A nanobody against the SSO6904 domain-containing protein of Sulfodiicoccus acidiphilus

An isoleucine flanked by tyrosines marks this site, a largely helical surface on the calcium binding protein SSO6904 domain-containing protein of Sulfodiicoccus acidiphilus. The binder is a 126-residue nanobody. All structures and changes in binding described here are computed, not measured.

Target sequence: MMEDPDFKELRKFKGKVDVKGVESILQEVVSEIEMGSSVTNALIYVYSLHYSEVRSYRELFNVITKLMEKFAGKLGADNVANLIRDSLK

Starting binder: QVQLVESGGGLVQAGGSLRLSCAASGRTFDLIFVGWFRQAPGKEREIVGAIFWDVPLTYYADSVRGRVTISRDYAQNTVYLQMNSLKPEDTAVYYCAAISRPLGGSLLRLEDFDYWGQGTQVTVSS

The predicted pose of the binder on its target:
């Protein structure tokens, strides 16, 4: 994941987003996956609940979506979320 | 207050490809999802797939298993349905539809969609 171009793309958002707000959305996604939703269905549902924030940071959430779809199965959704949060700090 | 206009339908040979377009206009700021549905003669309207309006997050029905791609052109407010390896069974009227409110759960259903286009005919000959 660390060498993935999309993960490297997160650097352009560092210091420019509400990291706590993004982390809150990611934790909701993780919770949905842990309750049995597919990664895609969890993202769809949670993003719909937070539509205003997701659209305000459209480029960021495009990158987050790609990373979750690529790595959540391999690394676990919570681990992907933590790596994303740490990159944005 | 969203208008959806489909285009790109037509006649295509089995095994061929076709790209449908759905141009959105009006209050597109309120959109959350845009999806594609189809209705074959004598059948109920069924979802093909959907894309999140502001993020390229997509859903695909099992019936189209890797043969379709949905994408979004942000500059033109347009959603595309790329269909490959077309079969006679894909013959249907294809509808663009959209949602402007949060979902009640993690599944997309026909009744969740508020706005509908007029449809475009796709005919796949053998």
């Amino acid at each position: 994941m660390m060498e993935d171009p999309d993960f490297k793309e997160l650097r352009k958002f560092k210091g420019k987003v509400d990291v706590k707000g993004v982390e809150s959305i990611l934790q909701e996604v993780v919770s949905e996956i842990e309750m049995g939703s597919s990664v895609t269905n969890a993202l769809i549902y949670v993003y719909s609940l937070h539509y205003s924030e997701v659209r305000s940071y459209r480029e960021l959430f495009n990158v987050i979506t790609k990373l979750m779809e690529k790595f959540a199965g391999k690394l676990g959704a919570d681990n992907v979320a933590n790596l994303i949060r740490d990159s944005l700090k | 207050q969203v208008q959806l206009v489909e285009s790109g339908g037509g006649l295509v040979q089995a095994g061929g490809s076709l790209r449908l377009s759905c141009a959105a206009s009006g209050r597109t700021f309120d959109l959350i999802f845009v999806g594609w549905f189809r209705q074959a003669p004598g059948k109920e309207r069924e979802i093909v797939g959907a894309i999140f309006w502001d993020v390229p997050l997509t859903y695909y029905a099992d019936s189209v298993r890797g043969r379709v791609t949905i994408s979004r052109d942000y500059a033109q407010n347009t959603v595309y349905l790329q269909m490959n390896s077309l079969k006679p069974e894909d013959t249907a009227v294809y509808y663009c539809a959209a949602i402007s409110r949060p979902l009640g759960g993690s599944l997309l259903r026909l009744e969740d969609f508020d706005y509908w286009g007029q449809g475009t005919q796709v005919t796949v000959s053998s």

Numbering is sequential along each chain and follows no antibody scheme. The isoleucine, target Ile44, initially meets binder Phe33 of CDR1 and Leu57 of CDR2. Binder Asp54 pairs with target Arg55 and Arg58, while CDR3 reaches target Asn41, Tyr45 and Ser48. Each round makes substitutions in the working design, the best binder so far, and is compared with it.

1. Carrying D54S, the binder is predicted to be about unchanged in binding. Asp54 in CDR2 forms salt bridges with target Arg55 and Arg58 and a hydrogen bond with Tyr51. Serine gives up the charge but keeps the bond to Tyr51, rests against Tyr51 and Arg55, and has a backbone hydrogen bond with Arg58. These contacts may offset the lost salt bridges. Asp54 stays.

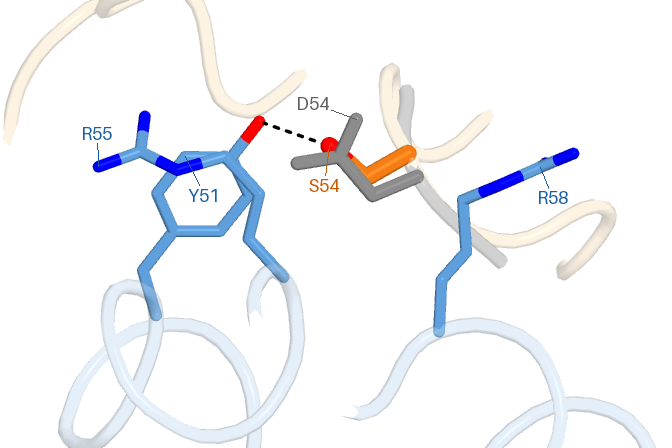
D54S beside target Tyr51, Arg55 and Arg58, with the old side chain gray, the new one orange and target residues blue. Only one of the repeated predictions is pictured each time, with dashes for its possible hydrogen bonds; some don't hold up in repeat predictions, and the text doesn't count them.

2. What P56R produces is tighter predicted binding. Pro56 in CDR2 simply leans on target Asn62, whereas arginine forms a backbone hydrogen bond with it, and binder Pro102 comes against target Ser48. Proline restricts the backbone and lacks an amide hydrogen, so its removal may matter more than the added charge. Arg56 enters the working design.

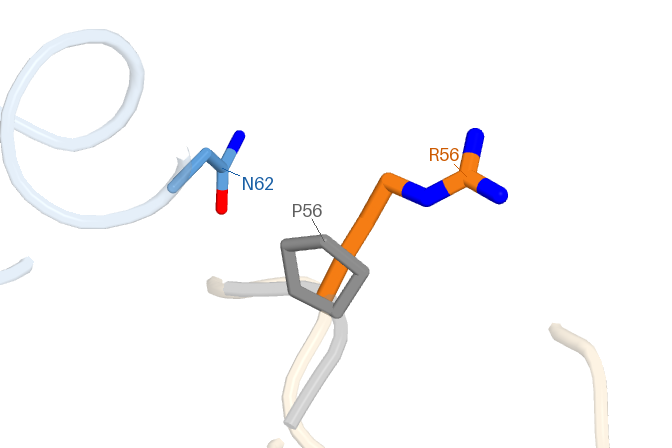
P56R with target Asn62.

3. With D54G, predicted binding deteriorates. Aspartate lies against target Arg55 and pairs with Arg58, but glycine only grazes Arg58. Binder Val55 and Tyr74 gain contact with that arginine, while Pro102 leaves target Ser48. Since serine is tolerated, the likely cause is the loss of any polar side chain, or a looser loop, more than the loss of charge. Asp54 is retained.

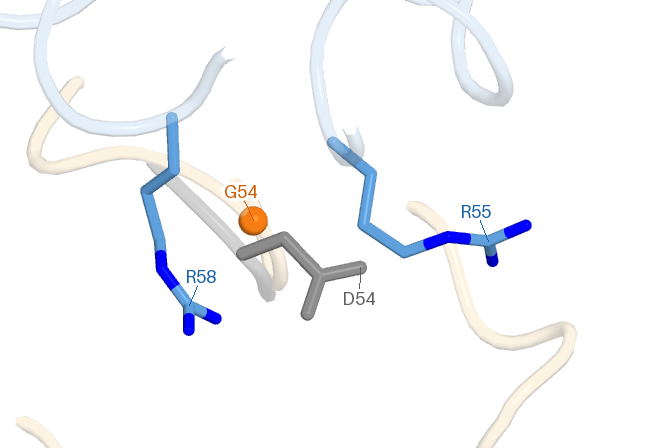
D54G with target Arg55 and Arg58.

4. Applied to the working design, V55E strongly disfavors binding in the prediction. Val55 sits in light contact with target Tyr47, Val54, Arg58, Phe61, Asn62 and Thr65. The glutamate variant cannot be placed on the target with confidence, so its contacts are unknown. A carboxylate is plausibly costly to strip of water in this partly hydrophobic hollow. Valine stays.

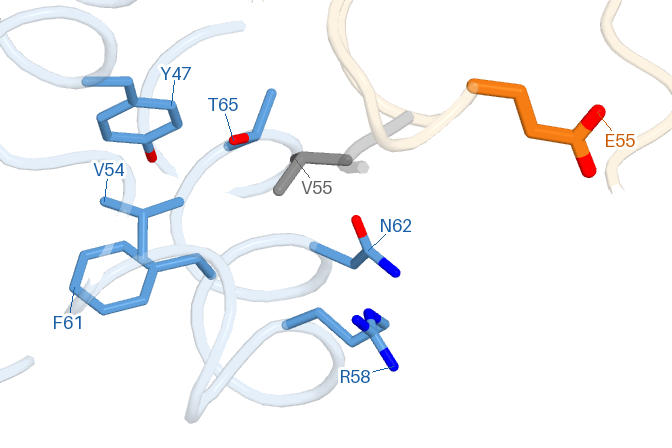
V55E, laid onto the earlier design's pose, among target Tyr47, Val54, Arg58, Phe61, Asn62 and Thr65.

5. For G105S+S106P, the computed consequence is a gain in binding. CDR3 position 105 brushes target Tyr45 both before and after. Proline at 106 gives up serine's hydrogen bond to target Ser37, keeps the contact with Tyr45 and adds Asn41, while binder Pro102 leaves Ser48. A stiffer loop with a ring against the tyrosine may explain the gain, though neither substitution is tested alone. Both are carried forward.

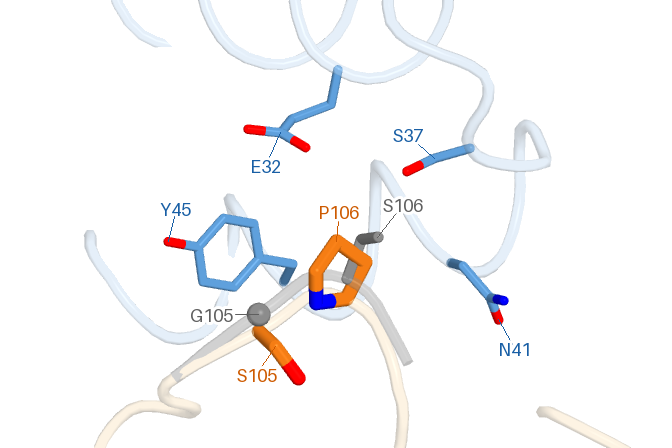
G105S+S106P near target Glu32, Ser37, Asn41 and Tyr45.

6. If F33L is applied, binding is expected to go up. Phe33 in CDR1 presses against target Ile44 and Ser48, whereas leucine only skims Ile44. Binder Leu31 and Asp54 also lose their hydrogen bonds to target Tyr51. The contacts do not explain the improvement, although a smaller side chain might relieve crowding. Leu33 joins the working design.

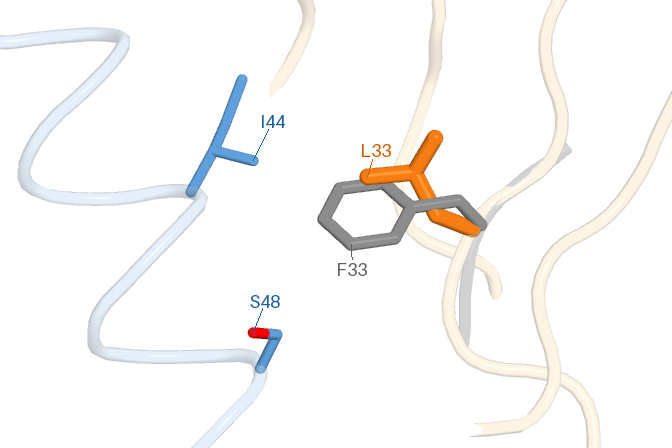
F33L with target Ile44 and Ser48.

7. Carrying I99L, the binder is about level with the working design in predicted binding. Neither isomer at this CDR3 position makes lasting contact with the target. The backbone hydrogen bond from binder Leu31 to target Tyr51 returns, without evident benefit. Ile99 remains.

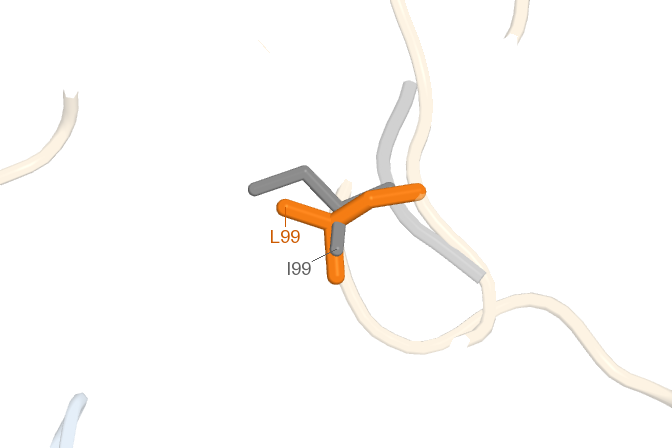
I99L, with no target residue close enough to be drawn.

8. G104K leaves modelled binding essentially unaltered. Glycine and lysine alike make only glancing contact with target Tyr45. The long, charged side chain finds no partner and presumably points into solvent. The working design keeps Gly104.

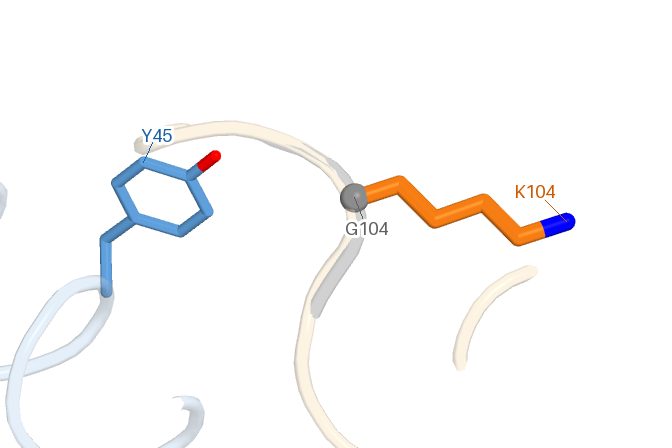
G104K with target Tyr45.

9. With D114E, predicted binding holds steady. Neither acid at this CDR3 position has a persistent contact with the target, so the extra methylene has little to act on. The substitution is set aside.

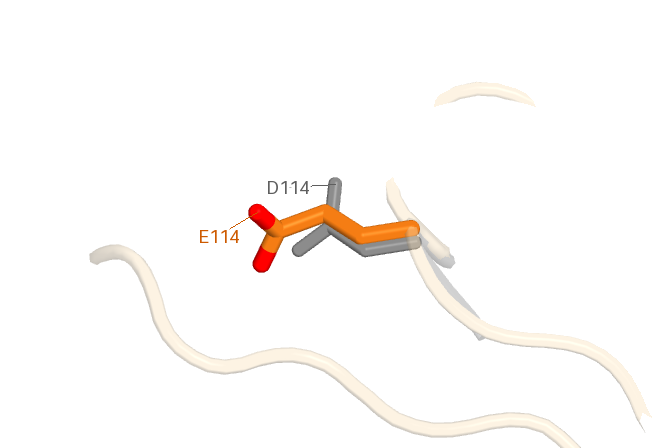
D114E, with no target residue within drawing range.

10. Applied to the working design, G104T is predicted to be binding-neutral. Threonine, like glycine, just brushes target Tyr45. Tolerance of a branched residue suggests that the loop does not depend on glycine's flexibility here. Gly104 stays.

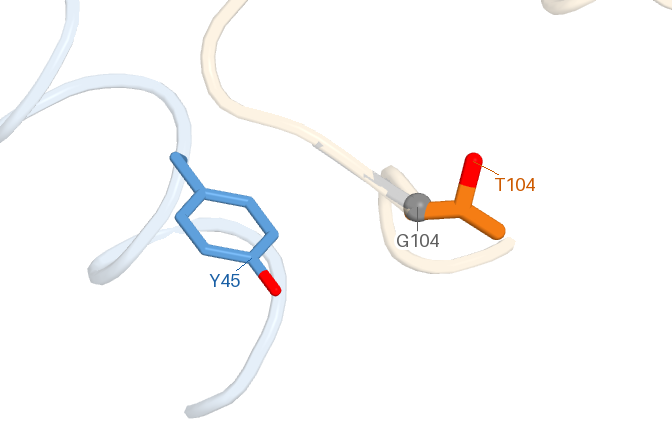
G104T with target Tyr45.

11. For F52A+L108I, the modelled result is a gain in binding. Phe52 in CDR2 lies against target Ile44, Tyr47 and Tyr51, contacts that alanine gives up, while position 108 in CDR3 keeps touching Ile44. Binder Leu33 now settles against Ile44, Val55 against Asn62 and Pro106 against Ser37; Tyr59 leaves Ile44, and Leu103 leaves Ile44 and Tyr45. Removing the ring may let the loops reseat, but its share cannot be separated from that of Ile108. Both substitutions are adopted.

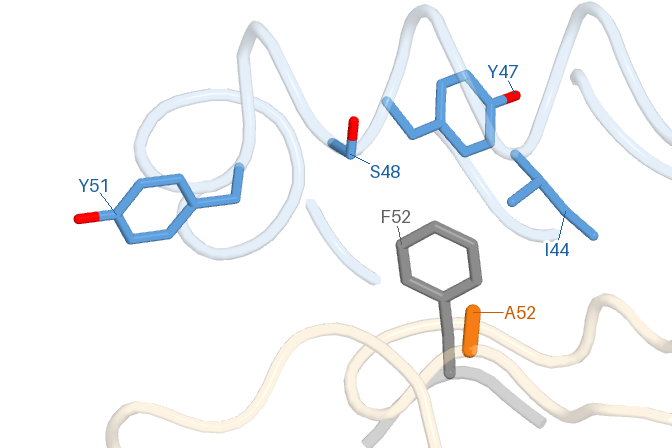
F52A with target Ile44, Tyr47, Ser48 and Tyr51.

12. If L33W+Y59L is applied, binding is expected to go down sharply. Tryptophan still meets target Ile44, and leucine at CDR2 position 59 keeps Thr40 but exchanges Asn41 for Ile44. Despite new contacts from binder Val55 and Leu103, Asp54 loses its backbone hydrogen bond with target Arg58, Pro102 leaves Ser48 and Pro106 leaves Ser37. Excess bulk at 33 would agree with round 6, though losing the tyrosine may also count. Neither is kept.

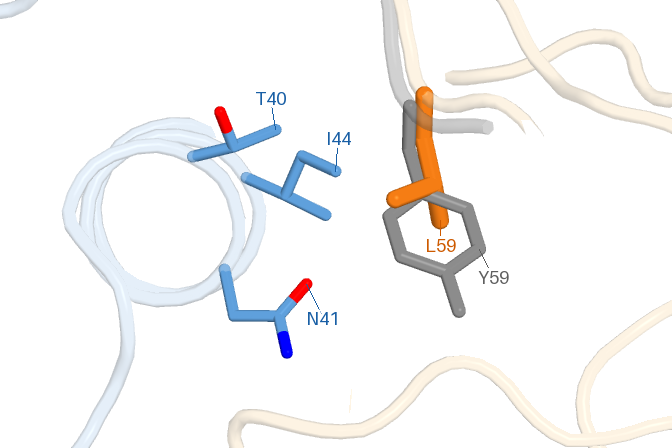
Y59L with target Thr40, Asn41 and Ile44.

13. Carrying P106F+I108T, the binder is greatly impaired in predicted binding. Pro106 spans target Ser37, Asn41 and Tyr45, but phenylalanine reaches only Asn41. The smaller, more polar threonine at 108 loses hold of Ile44. Either loss could be responsible, and a new contact between binder Leu103 and target Ser48 does not compensate. The pair is dropped.

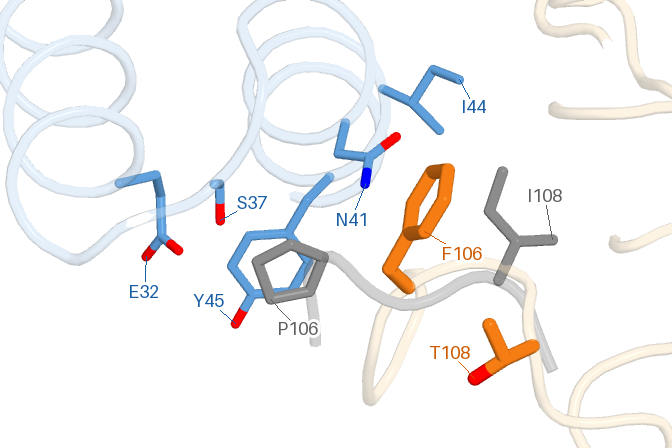
P106F+I108T near target Glu32, Ser37, Asn41, Ile44 and Tyr45.

14. What I32P produces is much weaker predicted binding. Proline touches target Ser48 and Tyr51 just as isoleucine does. Binder Asp54 loses its backbone hydrogen bond with target Arg58, while Leu103 and Pro106 gain contacts. These shifts hardly account for so large a decline, and proline may instead strain the CDR1 backbone. Ile32 stays.

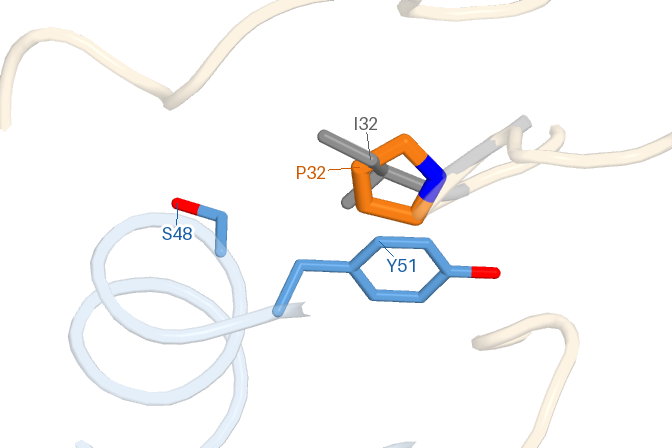
I32P with target Ser48 and Tyr51.

15. With R56S+G104R, computed binding holds roughly steady. In the working design, Arg56 now forms a salt bridge with target Glu59 and lies along Asn62; serine retains only the backbone hydrogen bond to Asn62. Arginine at 104 grazes target Tyr45, as glycine does. Unless the two substitutions offset each other, the salt bridge appears dispensable, consistent with a backbone effect in round 2. The working design is unchanged.

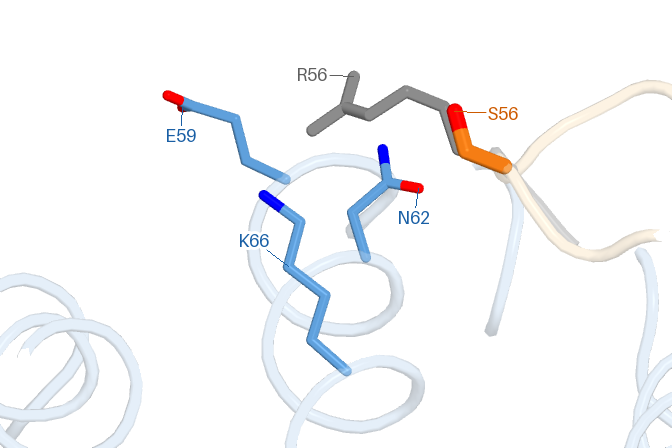
R56S with target Glu59, Asn62 and Lys66.

16. Applied to the working design, F29D+L103W heavily disfavors modelled binding. Aspartate at CDR1 position 29 keeps a backbone hydrogen bond with target Arg55 and adds one with Tyr51, but loses the ring's contact with the arginine. Tryptophan at 103 trades a backbone hydrogen bond with Ser48 for contact with Ile44 and Ser48. Binder Ile32 and Ala52 reach target Tyr47, while Leu33 leaves Ile44 and Asp54 loosens from both arginines. The indole may displace its neighbors, though either substitution could be at fault. Both are discarded.

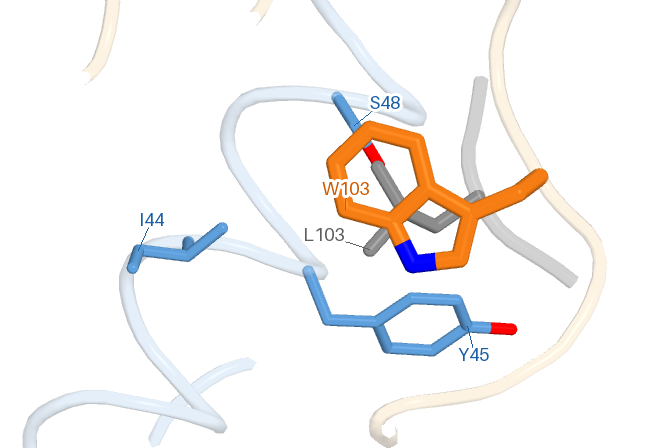
L103W with target Ile44, Tyr45 and Ser48.

17. For D54E, the prediction is no real difference in binding. Aspartate pairs with target Arg55 and Arg58; the longer glutamate keeps the salt bridge with Arg55, loses Arg58 and leans on Tyr51. As with serine, a different set of polar contacts seems to serve about equally well. Asp54 remains.

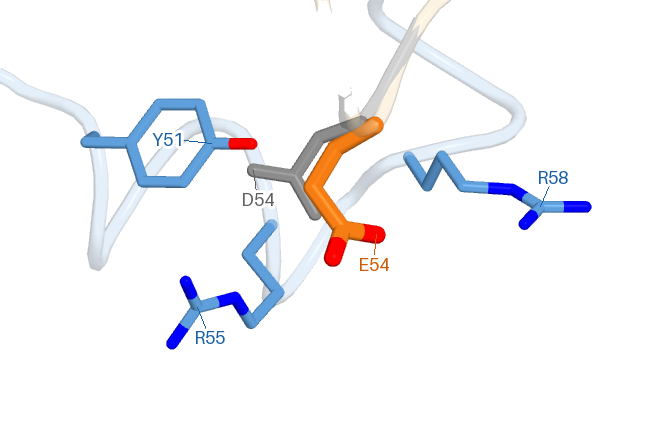
D54E with target Tyr51, Arg55 and Arg58.

18. If L103N+P106T is applied, binding is expected to fall steeply. Asparagine preserves the backbone hydrogen bond with target Ser48. Threonine keeps all of proline's partners, adds Glu32, and forms hydrogen bonds with Ser37 and Asn41, while binder Ile108 leaves Ile44. The added polar contacts may not repay the loss of leucine's nonpolar surface or proline's rigidity. Neither is carried forward.

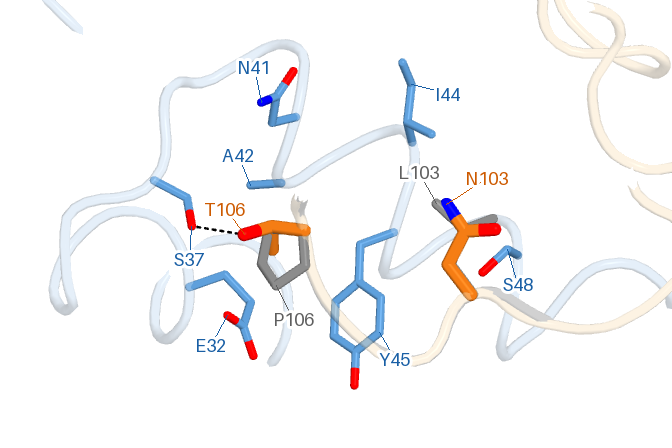
L103N+P106T near target Glu32, Ser37, Asn41, Ala42, Ile44, Tyr45 and Ser48.

The best design overall comes from round 11 and carries F33L+F52A+P56R+G105S+S106P+L108I. It is predicted to bind far better than the starting nanobody, with a confidently modelled interface.

Final binder: QVQLVESGGGLVQAGGSLRLSCAASGRTFDLILVGWFRQAPGKEREIVGAIAWDVRLTYYADSVRGRVTISRDYAQNTVYLQMNSLKPEDTAVYYCAAISRPLGSPLIRLEDFDYWGQGTQVTVSS

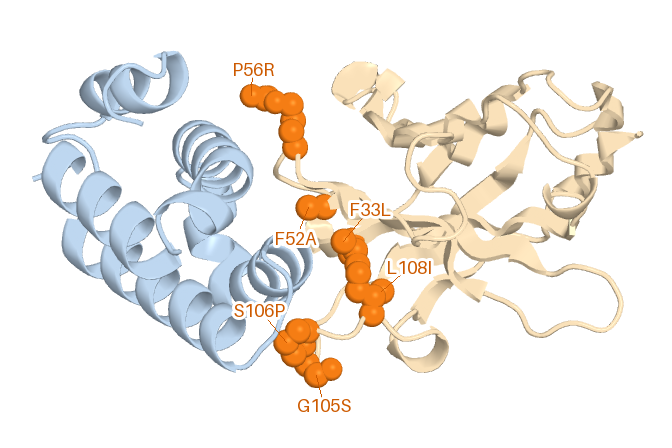
The final complex, with the target pale blue, the binder pale orange and side chains that differ from the start as orange spheres.

The predictions favor medium-sized aliphatic side chains around target Ile44, supplied by binder Leu33, Leu57 and Ile108, with a small residue at 52. They favor Val55 beside target Tyr47, Ile32 against Ser48 and Tyr51, and Pro106 across Ser37, Asn41 and Tyr45. Binder Phe29, Tyr59 and Leu103 are best retained, although the evidence for them, as for 52, 106 and 108, comes from paired substitutions.

At the polar edge, the predictions favor an acid or serine at binder position 54, facing target Arg55 and Arg58, and a residue at 56 that allows a backbone hydrogen bond with Asn62. Binder positions 99, 104 and 114 tolerate the changes tried. The predictions argue against glutamate at 55, proline at 32 and glycine at 54 and, less certainly, against large aromatics at 33, 103 and 106 or polar replacements for the nonpolar residues of CDR3.